Q: The target is a heme oxygenase-like protein from Chromatiaceae. Its largely helical site mixes greasy side chains with charged ones, so a binder must cover the former without stranding the latter. How does this 73-residue minibinder respond to single replacements?

Target: MPSPEFRSTSRPPEIDLAIALRRATAGIHAEIEHLPLMSRLTSETVTLDDYRYYLRAILAIHAPLEQTLYARLDASVNERLGVRPKLPALLNDLDEQGLKYNMAVLTVTPAIALPNDLSATIGGLYVLEGATLGGRTIARHLRRLIGEPLGSTRFLDFHGQQTSASWKAFTGALNTLAAQHTLVPDRVIAGALAVFDHVYKRLESSGGA

Starting binder: MSKRERKRRDKREAKRLLREFDRLFEELKKKGKLSPQVQYWFELAKEAAKGEPDKVIIKLLRYLIRLLKEYAD

Backbone model:
Amino acid sequence: MPSPEFRSTSRPPEIDLAIALRRATAGIHAEIEHLPLMSRLTSETVTLDDYRYYLRAILAIHAPLEQTLYARLDASVNERLGVRPKLPALLNDLDEQGLKYNMAVLTVTPAIALPNDLSATIGGLYVLEGATLGGRTIARHLRRLIGEPLGSTRFLDFHGQQTSASWKAFTGALNTLAAQHTLVPDRVIAGALAVFDHVYKRLESSGGA
Amino acid sequence: MSKRERKRRDKREAKRLLREFDRLFEELKKKGKLSPQVQYWFELAKEAAKGEPDKVIIKLLRYLIRLLKEYAD
Repeated sequence: MPSPEFRSTSRPPEIDLAIALRRATAGIHAEIEHLPLMSRLTSETVTLDDYRYYLRAILAIHAPLEQTLYARLDASVNERLGVRPKLPALLNDLDEQGLKYNMAVLTVTPAIALPNDLSATIGGLYVLEGATLGGRTIARHLRRLIGEPLGSTRFLDFHGQQTSASWKAFTGALNTLAAQHTLVPDRVIAGALAVFDHVYKRLESSGGA
Repeated sequence: MSKRERKRRDKREAKRLLREFDRLFEELKKKGKLSPQVQYWFELAKEAAKGEPDKVIIKLLRYLIRLLKEYAD
């Protein structure tokens, strides 16, 4: 039986963009986790007020970013990446906590210098989608310590039991697009860093102990 | 009002609002106003409509319709 090698095909080296993104963003991701607002959420002394403070702060950050990033791509591309608007889940969680919010957040343009191109935009989506991994861990931690008054935590635990599968699907789609030369890897990384920096600065300015 | 009655009311209202979204989509398409912002609002409404309607979803859908009507002008 002839081996596969008798076929005269070769593939160019594939870029693992998901790994490159993880390496490039690990530092700023760790910085965010250590911000007072975020570190409270993983504390053994976390309170319901800590969670409520997070919800208010994150609404002001997430809603403008979701609007900006998801609106830049055709809906079929978002579906292929497995990303869906998360704002309805966040508004549910705010309502469960009796927190007031202004629907005008749906029309706020974020103060971020992010190039309007496919690669930078998908880099930004990497940040928002990756947050669902940490979010599920936080949601379980909060559930254990606070219990029923916490409510459903639909935003933090957005994908539920499908969290790992959804992340694998997203990073797989990301790597497929990179292998097809649809994405410029350096621009994807730059987009992710720009969004992470924006999130860091906004969470830092919201921080208070 | 009972939880069952609220759910039936919310389902009826969501269906009414979604029909209004269909009308607005066609109007904005005819006017050449399906901008990226408008497309996001339609995608947001589509996502909100996937689950069981509740008071939060109804409020969101109503607000989005108001934005779309203002944008259509």

A: All structures and effects here are model predictions and may not reflect real binding. The binder meets the site with its second and third helices. Each mutant is compared with the parent, the best design so far.

Q: Binder G51, in helix 2, has no stable contact with the target. Would G51->H help or hurt?

A: Hurt greatly, the model predicts. The histidine finds no lasting partner and the binder docks differently, though the contacts do not show why.

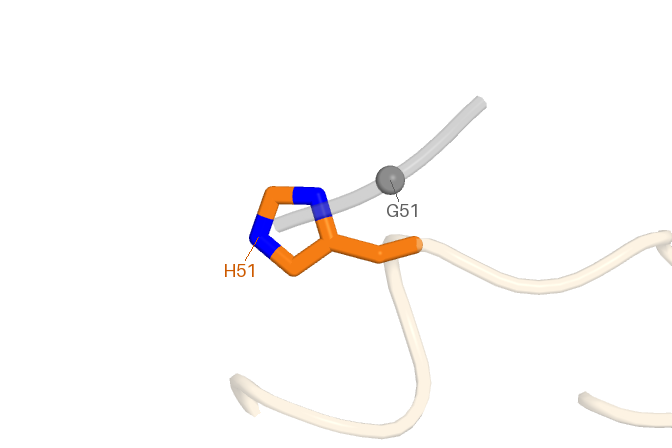
G51->H, with no target residue near enough to draw; close-ups show old side chains gray, new ones orange and target residues blue. Here and below, any dashes link polar atoms that lie close in one sampled model; only those that persist from model to model count as bonds in the text.

Q: A48, in helix 2, grazes target P88. Is A48->P worth pursuing?

A: No, it is predicted to bind worse. The binder shifts, losing that touch and contacts with target P85 and L91. Proline probably distorts the helix.

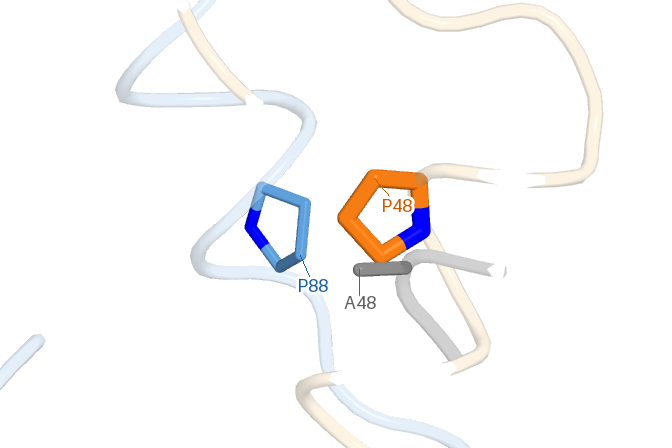
A48->P beside target P88.

Q: Does A48->S, at that same light contact, make a weaker or stronger partner?

A: Apparently neither, in the model. Serine still brushes target P88, probably because it is nearly alanine's size.

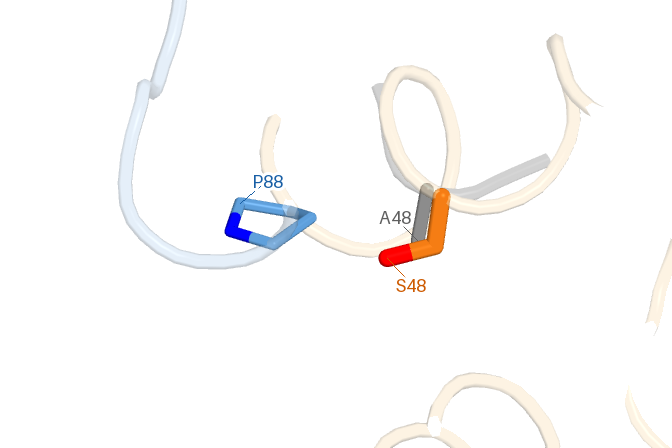
A48->S beside target P88.

Q: Y71, in binder helix 3, has no persistent target contact. Does Y71->E make a weaker binder?

A: Not weaker; stronger, by prediction, and this mutant becomes the parent. Glutamate makes no steady contact either, so the interface does not explain the gain.

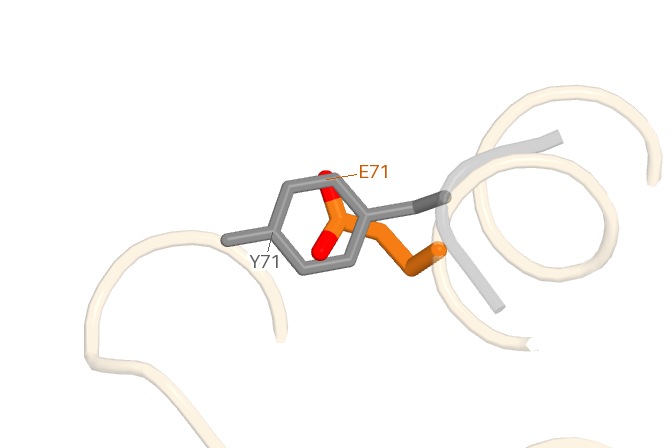
Y71->E, with no target residue near enough to draw.

Q: L60, in helix 3, rests against target L91 and M103. Does L60->W reduce binding?

A: Yes, predicted binding falls. Tryptophan also reaches target L87, P88 and L106, but binder L44 and V56 lose contacts and binder K55 loses its salt bridge. The large ring may crowd its neighbors aside.

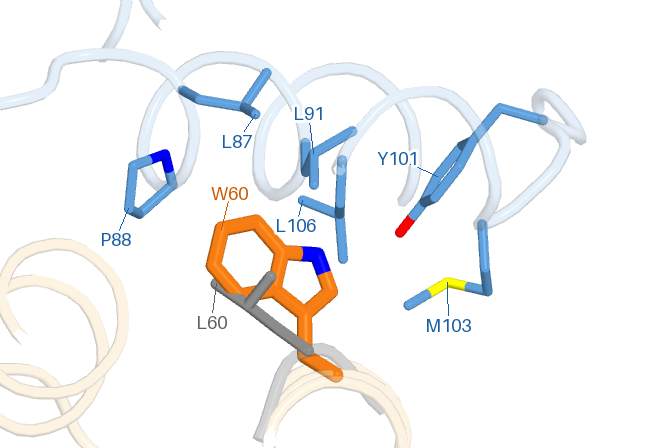
L60->W among target L87, P88, L91, Y101, M103 and L106.

Q: K55, in helix 3, forms that salt bridge with target D95. Would K55->Y help or hurt?

A: Neither, really, as modelled. Tyrosine lies against D95 and hydrogen-bonds to target N92. These and nearby new contacts may offset the lost charge pair.

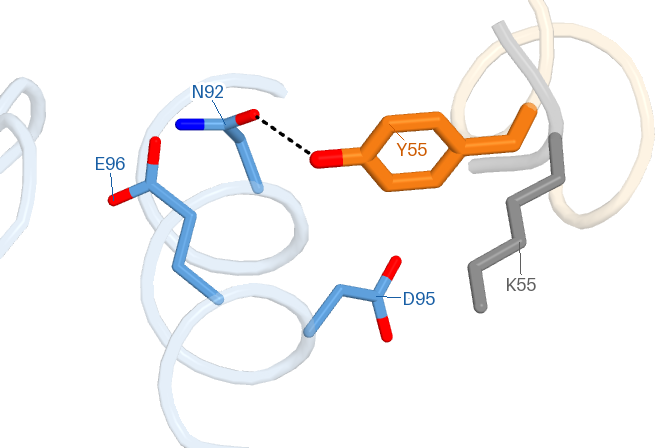
K55->Y near target N92, D95 and E96.

Q: K59, in helix 3, leans on target M103. Is K59->W worth pursuing?

A: No, it is expected to bind far worse. Tryptophan only skims M103, and binder L60 loses its hold on that methionine. The rigid ring may fit poorly where a flexible chain lay.

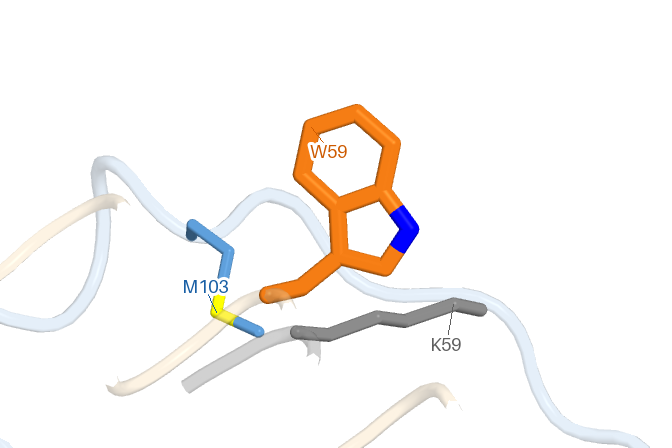
K59->W beside target M103.

Q: With K59->N replacing that same lysine, is the binder a weaker or stronger partner?

A: Neither, the prediction suggests. Asparagine also just skims target M103, but binder L60 keeps its contact, and binder A48 settles against target P88. A modest polar side chain seems acceptable here.

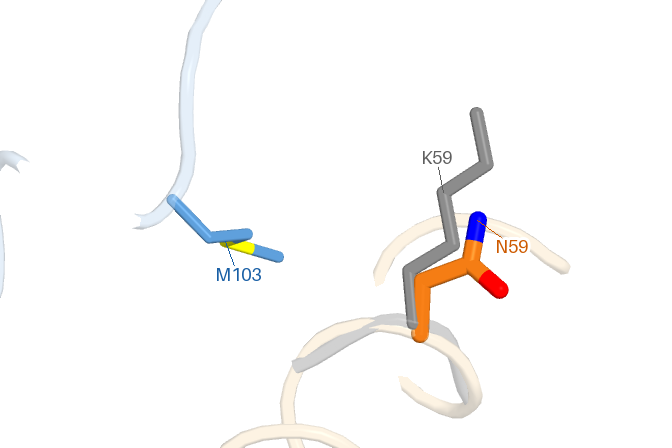
K59->N beside target M103.

Q: Back at A48, which grazes target P88, does A48->L weaken the binder?

A: Yes, it is a weaker binder in the model. Leucine presses on P88 and the early part of helix 2 gains contacts, but those with target L87, L91 and D95 suffer. The added bulk probably tilts the binder.

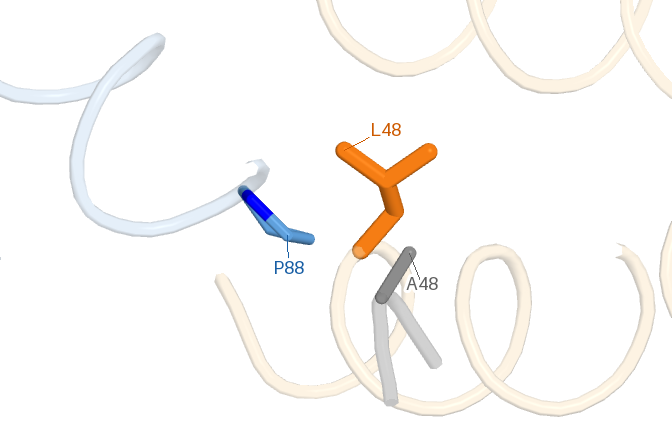
A48->L beside target P88.

Q: G51 still has no stable target contact in the parent carrying Y71->E. Does G51->H reduce binding here?

A: No, it increases predicted binding, and this mutant becomes the parent. Histidine lies against target R84 and hydrogen-bonds to it, while its backbone bonds to target R154. Binder E52 also pairs with R154, though binder K55 leaves target D95. The new polar network probably explains the gain. The same replacement fared much worse without Y71->E, so its effect depends on context.

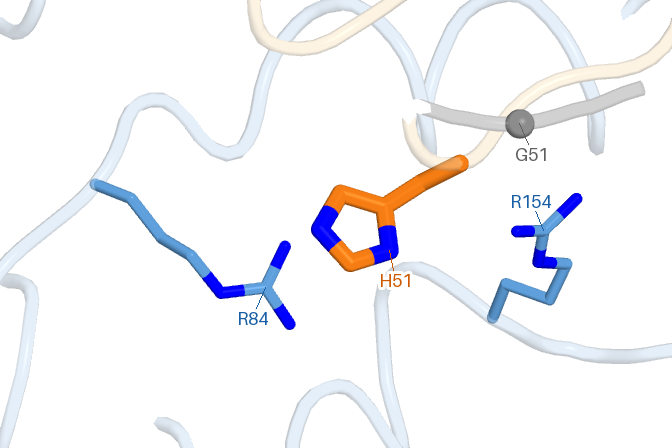
G51->H near target R84 and R154.

Q: In this parent, K59 forms a salt bridge with target D95. Would K59->G help or hurt?

A: Hurt severely, by prediction. Glycine keeps no lasting contact. Losing the bridge may matter, but asparagine was tolerated in the earlier parent, so glycine's tendency to loosen helices may also contribute.

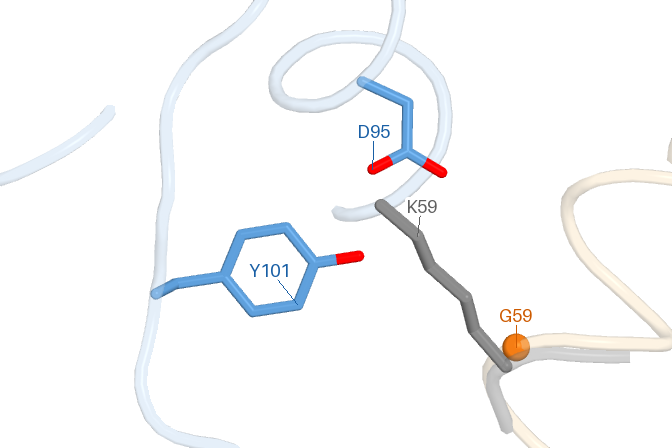
K59->G near target D95 and Y101.

Q: E43, in helix 2, lightly touches target P85. Is E43->M worth pursuing?

A: Not for binding, which is predicted to stay about the same. Methionine reaches target Y70, but this peripheral contact seems to add little.

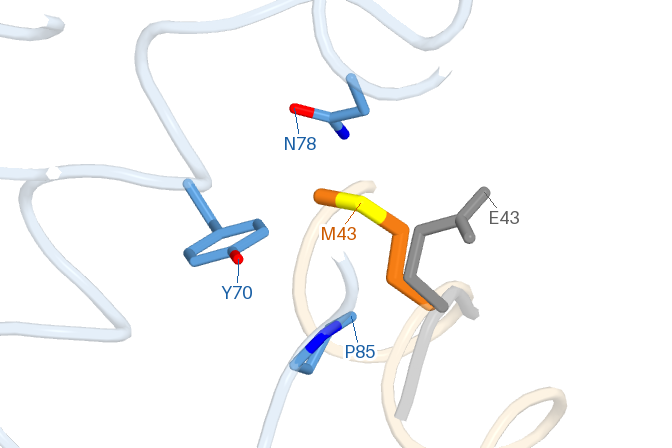
E43->M near target Y70, N78 and P85.

Q: Y63, in helix 3, covers target M103 and L106. Does Y63->W make a weaker or stronger partner?

A: Apparently neither, as computed. Tryptophan keeps those contacts, adds target A104 and hydrogen-bonds to the M103 backbone. Either ring seems to cover this patch adequately.

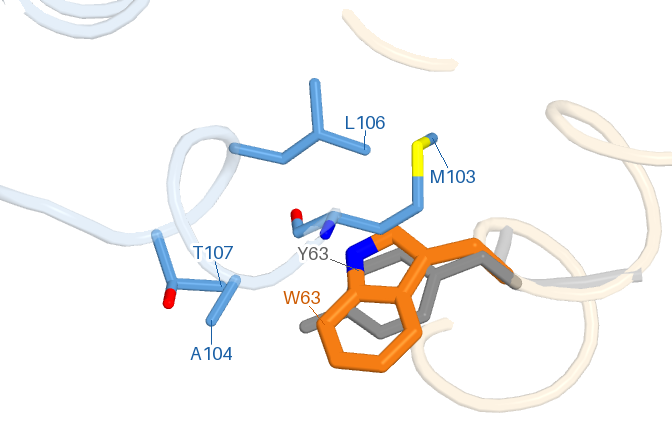
Y63->W near target M103, A104, L106 and T107.

Q: Y40, in helix 2, hydrogen-bonds to target E66 and nestles against it, Q67, Y70 and P85. Does Y40->D make a weaker binder?

A: Yes, much weaker in the prediction. Aspartate bonds to target Q67 and touches Y70 and A71, but loses E66 and P85. It probably fills too little space and brings negative charge near the acidic E66.

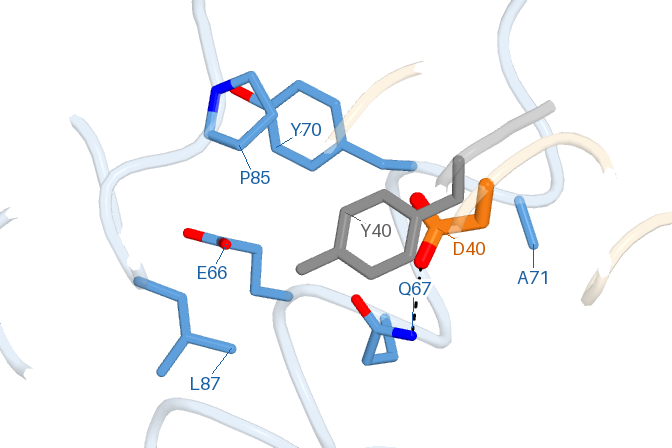
Y40->D among target E66, Q67, Y70, A71, P85 and L87.

Q: Does E43->G, removing the glutamate that brushes target P85, reduce binding?

A: No, modelled binding holds. Glycine still just reaches P85. With methionine also neutral, this side chain appears to contribute little.

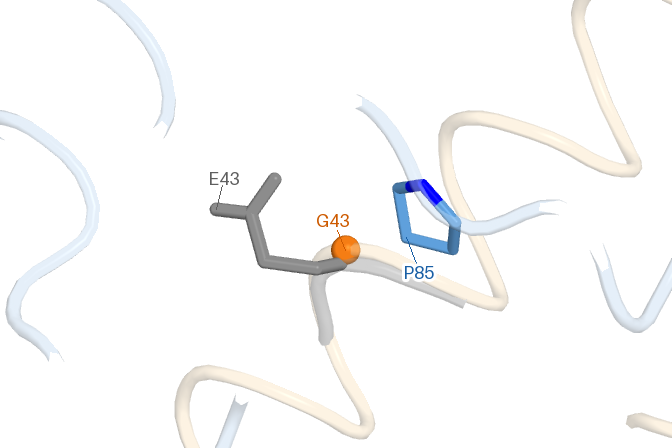
E43->G beside target P85.

Q: L60 now rests on target M103. Would L60->I help or hurt?

A: Neither, really, the model suggests. Isoleucine meets target P88 and L91 instead, while binder L44 loses target P85. Unlike tryptophan, it preserves leucine's volume, which may be what matters.

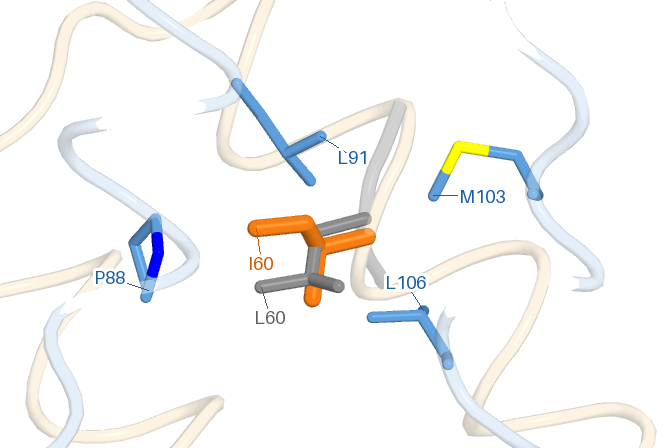
L60->I among target P88, L91, M103 and L106.

Q: L67, in binder helix 3, sits against target T107. Is L67->Q worth pursuing?

A: Not for binding; the prediction hardly changes. Glutamine makes only a glancing contact with T107, suggesting that this edge needs no firm hydrophobic partner.

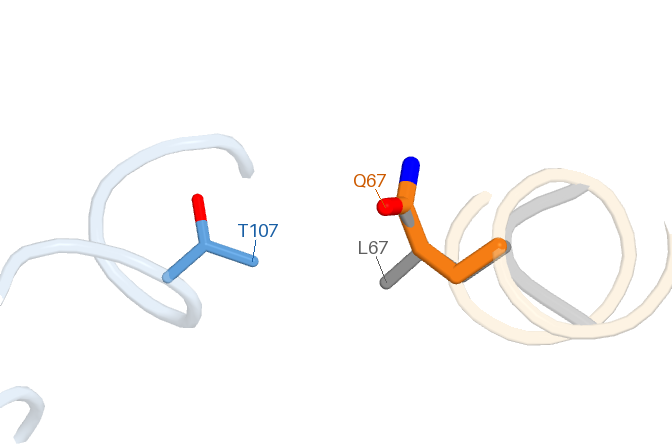
L67->Q beside target T107.

Q: L44, in helix 2, contacts target P85, L87 and P88. Does L44->M give a weaker or stronger partner?

A: Apparently neither, in the model. Methionine trades target P85 for L106 and keeps the rest, plausibly because it is similarly sized and greasy.

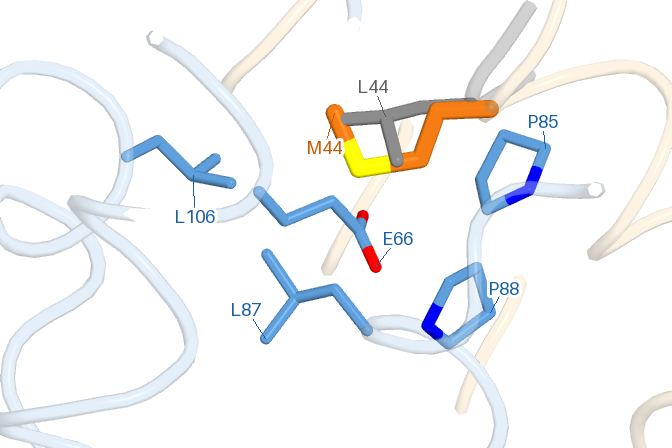
L44->M among target E66, P85, L87, P88 and L106.

Q: Which design comes out best?

A: The one carrying Y71->E and G51->H. It is predicted to bind better than the start, with a confidently modelled interface.

Final binder: MSKRERKRRDKREAKRLLREFDRLFEELKKKGKLSPQVQYWFELAKEAAKHEPDKVIIKLLRYLIRLLKEEAD

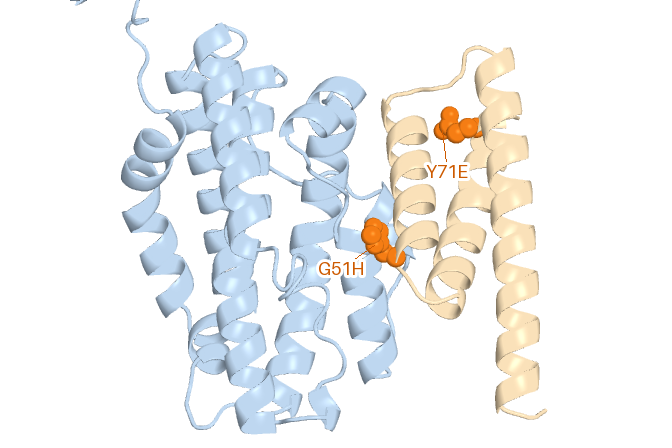
The final complex, with the target pale blue, the binder pale orange and side chains that differ from the start as orange spheres.

Q: What does this target want from a binder?

A: The predictions favor tyrosine at binder position 40, by target E66 and Y70, and medium hydrophobic side chains at 44 and 60, facing the patch of target P85, L87, P88, L91 and M103. An aromatic ring suits binder 63, over target M103 and L106, and a small residue suits 48, against target P88.

Around this core, they favor polar partners: binder E47, H51 and E52 for target R84 and R154, and binder K59 for target D95. The histidine helps only alongside glutamate at binder 71, which itself makes no steady contact. Binder positions 43, 55 and 67 tolerate the replacements tried.

They disfavor aspartate at binder 40, proline or leucine at 48, glycine or tryptophan at 59, and tryptophan at 60. Extra contact from a bulkier side chain is not expected to help when it displaces its neighbors.